Side-chain swaps in a nanobody directed at a Pseudomonas syringae transporter

A leucine on an exposed strand, within reach of two binder loops, marked the site studied here on a transporter from the Pseudomonas syringae group. The binder was a 125-residue nanobody, and each round tested a variant of the best design so far. All structures and effects on binding were computed predictions rather than measurements.

Target sequence: MKWYPILGVFTLAIMVGANAADKVEVSNLTVTDTASGKIHYIQGTAHNVSGAPLGFVALTFKLYDSEDNVVGNALAVGQGIGTNENYKFSTGTTLEFSRVELSSIETQ

Starting nanobody: DVQLVESGGGLVQPGGSLRLSCAASGFTVSTYTMGWFRQAPGKEREFIGAIIANSINAYYAVSEKGRFTISRDNSKNTLYLQMNSLRPEDTAVYYCAANSSGSPRFLDPSFYDYWGQGTLVTVSS

This is the structural model for those sequences.
């Protein structure tokens, strides 16, 4: 078992199965493309509503094709989100998809 | 099957730069989460940075702020680590690692299923 240098001494054990929707509110979720259409940016705002600083916020987005098959995921990771602060995320993917869904929020 | 081979390590003076390569076979580097780690003598393996599967975003350990850059060359199926302003405390064996999935666990060495053999970087005057 290894620990993360940027997260100090804690492990990922507390992050599994935690959907931290009561700690982080996500809003303004949009998708924008580059001019070439080869990169798709999933963008939005994650607001720390936990009442404490968060050292780590990870948003996992599930990506679907037009037949609702899962084609992959995308992650947006923010570090050092102070109490009541906003993290404006922008995560780029080369996967093609028709629909995106926020599937989990993990915090530390 | 899946192989990762690091190269480019060596002896460099403090303040110098070095670019490490991680040649991959058995998979396409852009479709895997690719990470760089290092291990100094007597210490545990330390996260440096990663690029998530199918993403263009790289994430770095806070301690490496601005000195290290991760990139990919898909035509050569190779991951790179550019290291600048090297210090004696950067002396370590540097490893590349891979996993087929995107996960917030990319900071954790146990997340990665595939590892290279490592390349030694020595920073000394």

Numbering ran sequentially along each chain, without an antibody scheme. In the starting model, the binder's CDR2 lay along target residues S90 to L95 and reached that leucine, L75, while CDR3 met the target's F56, A58, N73, L75, V77 and E106.

In round 1, swapping Y to L at position 59 of CDR2 was predicted to yield a looser binder. The tyrosine had hydrogen-bonded to the backbone of target L75 and rested against V77. Leucine's side chain cannot form such a bond, although the variant could not be placed reliably enough to examine its contacts.

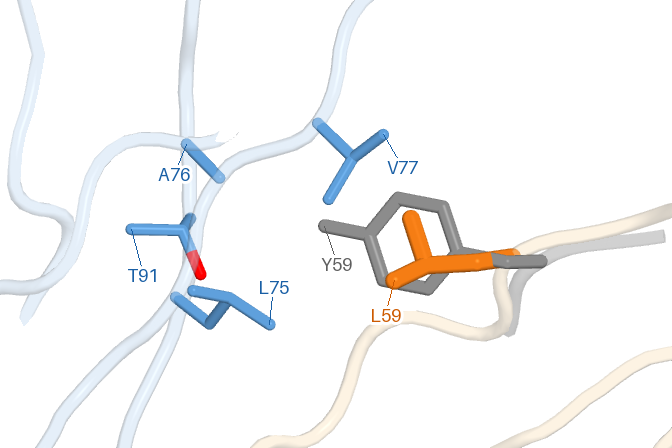
Y to L at position 59, with the old side chain in gray, the new one in orange, and target L75, A76, V77 and T91 in blue. In every panel, a dashed line is a polar contact in that particular model; the description keeps to bonds found in a majority of the models.

In round 2, with N to H at position 54 of CDR2, modelled binding appeared essentially unaffected, and asparagine stayed. The pose shifted and a hydrogen bond to target T93 disappeared, but histidine preserved the backbone pairing with T94 and the contact with L95, which may have sufficed.

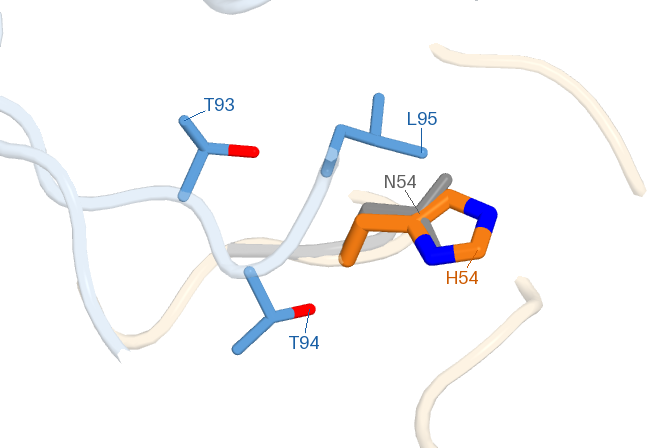
N to H at position 54, beside target T93, T94 and L95.

Round 3 swapped I to V at position 56 of CDR2, and affinity was estimated to be higher than that of the best design so far. Both residues nestled against target I39, Y41 and G92 and paired with the G92 backbone, so the contacts did not explain the gain. The binder shifted, perhaps settling more comfortably with one carbon fewer. V56 was carried forward.

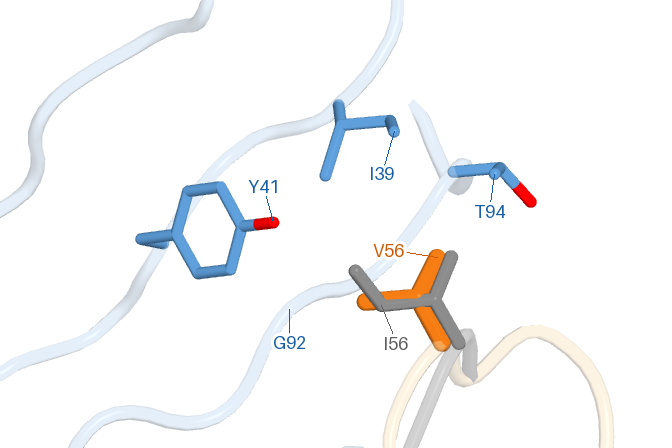
I to V at position 56, among target I39, Y41, G92 and T94.

Applied in round 4, Y to I at position 59 gave a binder predicted to be looser. Isoleucine still touched target V77 but lacked the hydrogen bond to L75. The pose moved, bringing binder F106 against target F56 and costing binder N57 its bond to target S90. Together with round 1, this suggested that a greasy side chain alone could not replace tyrosine's reach and hydroxyl.

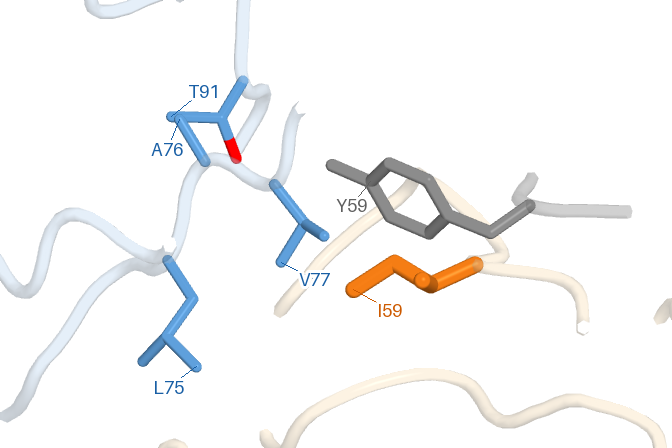
Y to I at position 59, near target L75, A76, V77 and T91.

In the presence of V to Y at position 56, in round 5, computed binding appeared greatly diminished. No dependable arrangement of the complex emerged. Since valine had also outperformed isoleucine, the space beside target I39 and Y41 was probably too confined for an aromatic ring.

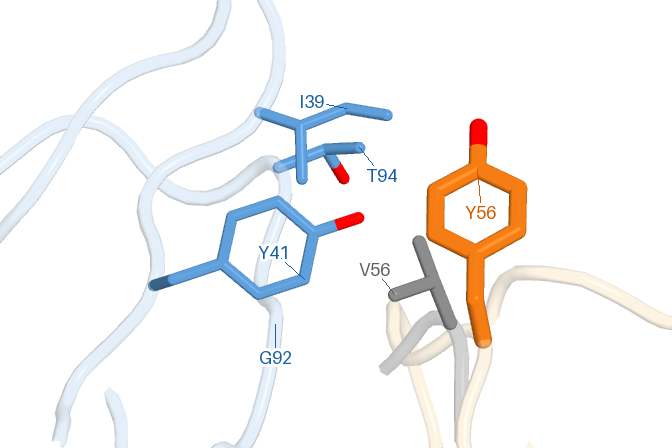
V to Y at position 56, with target I39, Y41, G92 and T94.

For round 6, F to L at position 106 of CDR3, estimated affinity fell far below that of the best design so far. The phenylalanine had covered target L75 and V77, whereas the variant's placement was uncertain. Leucine is also hydrophobic, so the ring's broad, flat surface was plausibly what mattered.

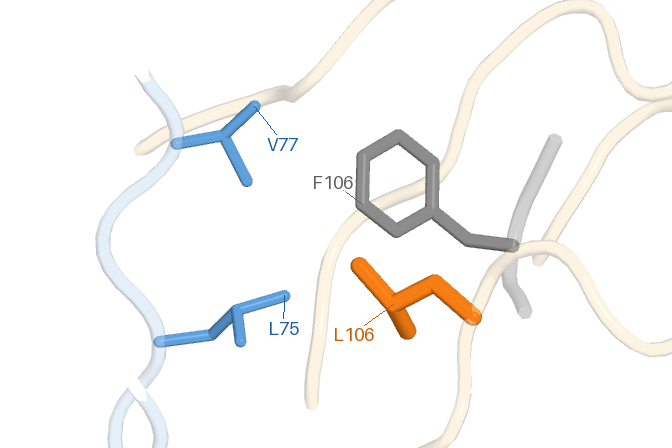
F to L at position 106, alongside target L75 and V77.

In round 7, N to G at position 54 yielded a much looser binder in the prediction. The model did not settle on a trustworthy complex. Removing the side chain may have sacrificed the contact with target L95, or made the backbone that bonded to T93 and T94 too flexible.

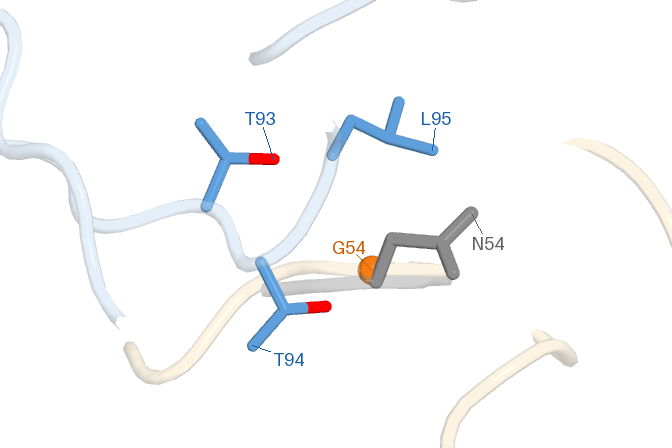
N to G at position 54, laid onto the earlier design's pose beside target T93, T94 and L95.

With P to M at position 104 of CDR3, in round 8, modelled binding appeared sharply reduced. Proline had fitted against target A58, L75 and E106, and no reliable contacts could be assigned to methionine. A compact ring that restrains the loop likely suited this spot better than a long, mobile chain.

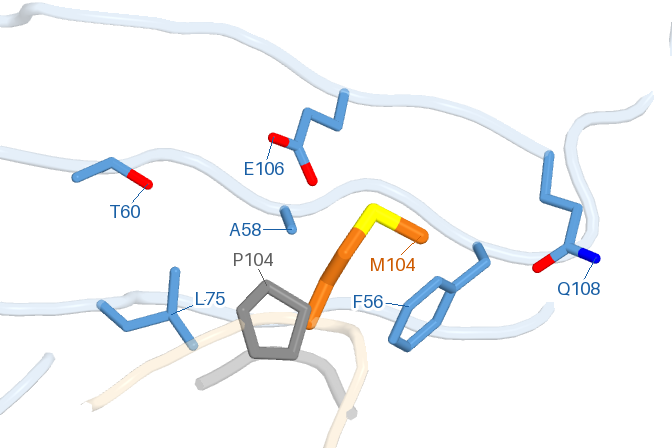
P to M at position 104, with target residues including A58, L75 and E106.

Round 9 combined P to A at position 104 with F to R at position 106, and affinity was estimated to be far lower than that of the best design so far. Both original residues had leaned on target L75, and the variant had no convincing bound position. A slacker loop or a charge over hydrophobic surface could have been responsible, but the two were not separated.

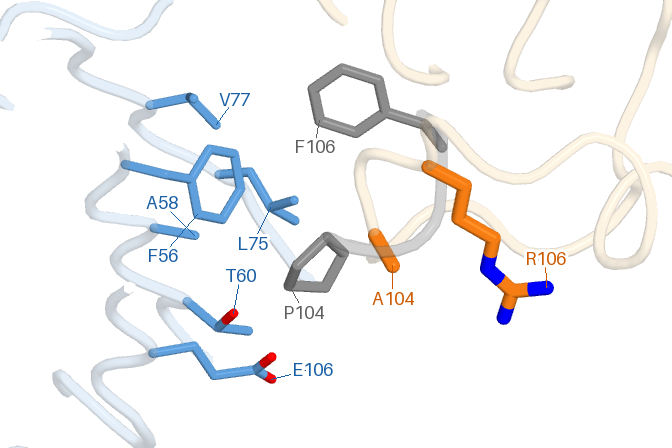
P to A at position 104 and F to R at position 106, laid onto the earlier design's pose near target A58, L75, V77 and E106.

In round 10, G to V at position 102 and L to R at position 107, applied together in CDR3, were predicted to yield a much tighter binder. Glycine's backbone hydrogen bond to target N73 gave way to valine lying against N73 and A74. Arginine kept leucine's contact with target F56 and added a hydrogen bond to Q108, as its long stem and polar tip allow.

Elsewhere, binder I52 and N57 came to touch target L75 and T91 respectively, and binder Y60 gained a backbone hydrogen bond to target Q79, while binder P104 left target A58. Neither swap could be credited alone, and both were carried forward.

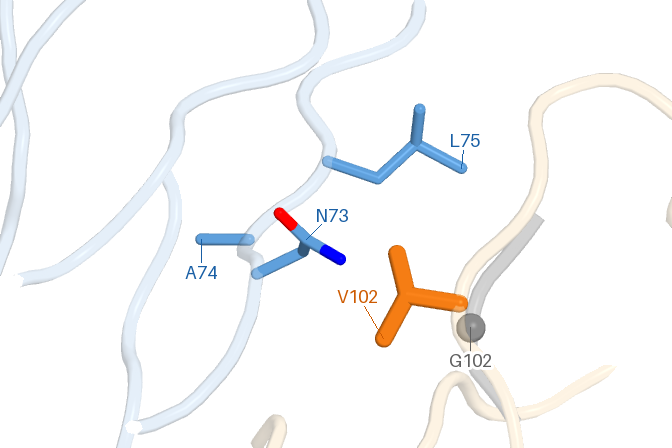
G to V at position 102, next to target N73, A74 and L75.

Round 11 repeated N to G at position 54 in this new background, where computed binding again appeared greatly diminished. The backbone bonds to target T93 and T94 survived, but the L95 contact vanished and binder V56 parted from target Y41. Since histidine had been tolerated, the position seemed to need a side chain able to reach target L95.

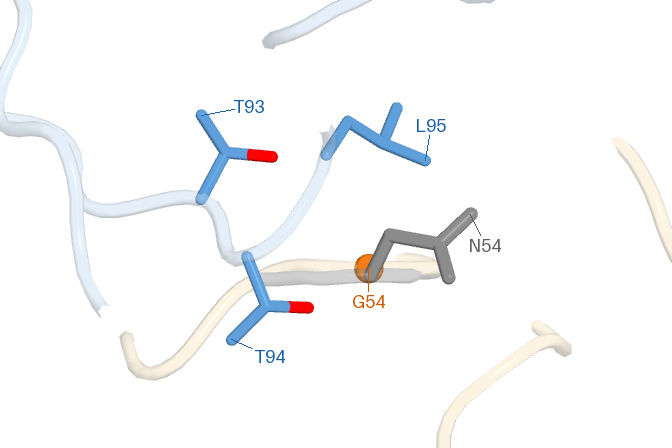
N to G at position 54, with target T93, T94 and L95.

The round 12 variant, S to Q at position 55 of CDR2, had an estimated affinity above that of the best design so far. Serine had hydrogen-bonded to the backbone of target G92. The longer glutamine instead lay against target A74 and L75 and bonded to the L75 backbone. This apparently outweighed losing binder N57's contact with target T91 and a hydrogen bond from binder Y59 to the target's V77 backbone. Q55 was kept.

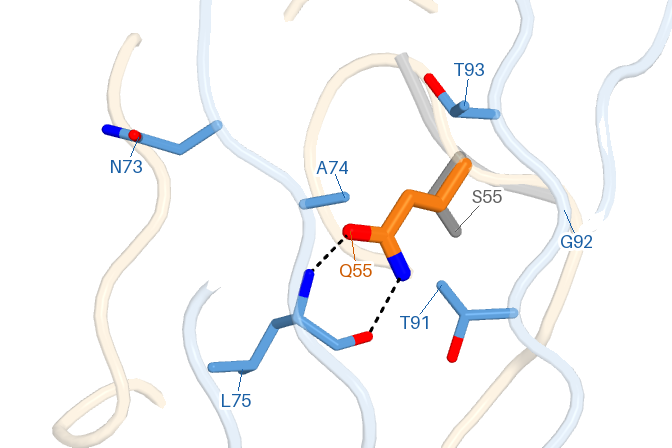
S to Q at position 55, with target residues including A74, L75 and G92.

In round 13, N to Q at position 57 of CDR2 gave a binder predicted to be roughly equivalent, and it was not adopted. Asparagine had bonded to the backbone of target G92, whereas glutamine only grazed S90, T91 and G92. That hydrogen bond therefore seemed to contribute little.

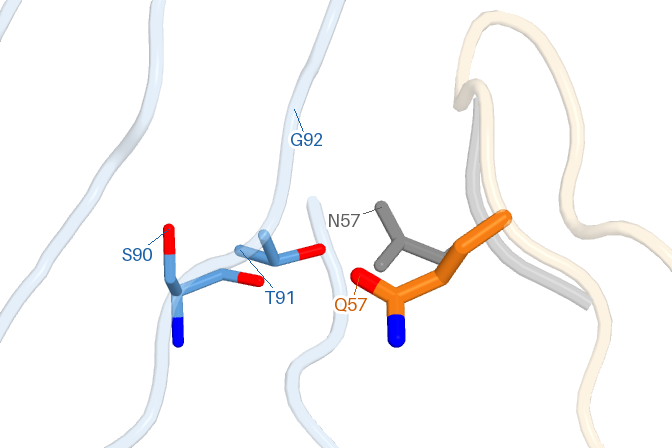
N to Q at position 57, beside target S90, T91 and G92.

In the presence of R to L at position 105 of CDR3, in round 14, modelled binding appeared about the same, and arginine remained. Its salt bridge with target E106 was lost, and leucine found no lasting partner. Surface salt bridges often add little because water competes for both charges, which may have applied here.

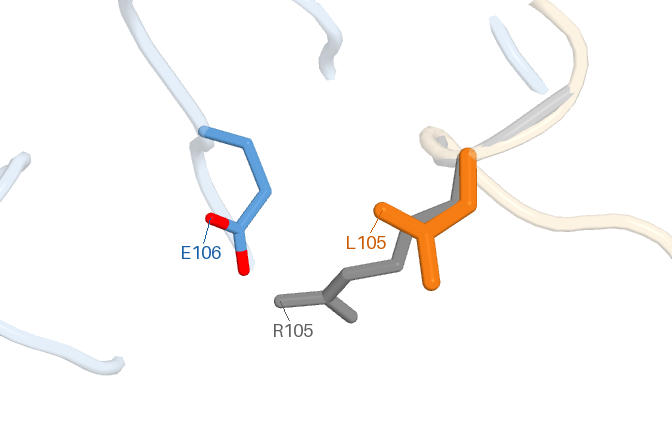
R to L at position 105, near target E106.

Round 15 paired P to K at position 104 with R to V at position 107, and estimated affinity was far below that of the best design so far. Lysine formed a salt bridge with target E106 but gave up proline's contact with L75. Valine held neither of arginine's target partners, F56 and Q108, and binder F106 also lost touch with F56. The new charge pair evidently did not compensate, although each swap's share remained unknown.

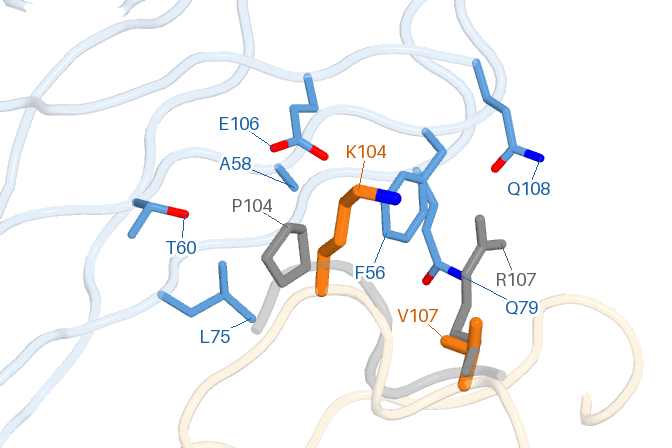
P to K at position 104 and R to V at position 107, with target residues including F56, L75, E106 and Q108.

Applied in round 16, R to P at position 105 was predicted to yield a looser binder. Proline made no persistent target contact, though binder P104 regained target A58. Leucine had shed the same salt bridge without evident cost, so the penalty more likely came from proline constraining the loop backbone.

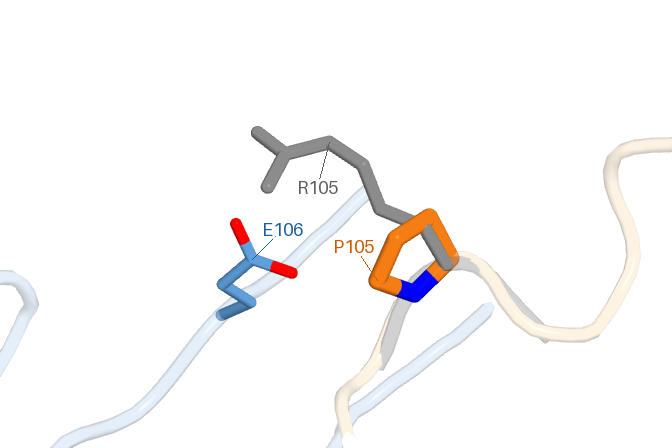
R to P at position 105, near target E106.

The best design overall came from round 12 and was predicted to bind far better than the start. It carried S to Q at position 55, I to V at position 56, G to V at position 102 and L to R at position 107.

Final nanobody: DVQLVESGGGLVQPGGSLRLSCAASGFTVSTYTMGWFRQAPGKEREFIGAIIANQVNAYYAVSEKGRFTISRDNSKNTLYLQMNSLRPEDTAVYYCAANSSVSPRFRDPSFYDYWGQGTLVTVSS

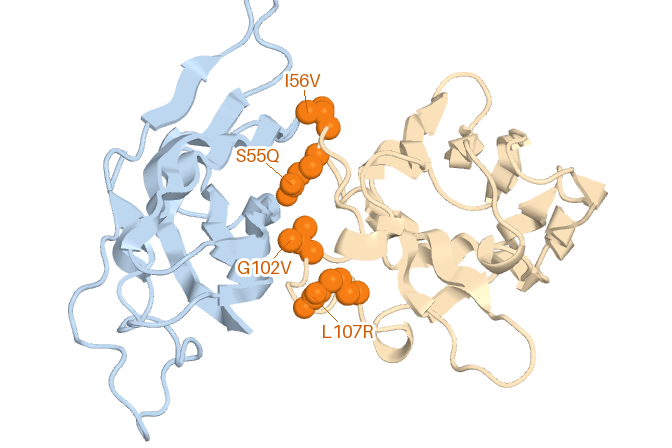
The whole final complex, with the target in pale blue, the binder in pale orange and side chains that differ from the start as orange spheres.

Overall, the predictions favored a binder that covered the target's hydrophobic F56, L75 and V77 while pairing with its backbone at G92 and T94. In CDR2, this meant asparagine or histidine at 54, a glutamine reaching target L75 at 55, a small branched valine at 56 and tyrosine at 59. In CDR3, it meant a compact proline at 104 and an aromatic ring at 106, with valine at 102 and arginine at 107 supported only as a pair. Positions 57 and 105 could each spare a polar contact. The predictions disfavored glycine at 54, bulk at 56, aliphatic residues at 59 or 106, a long flexible chain at 104 and proline at 105.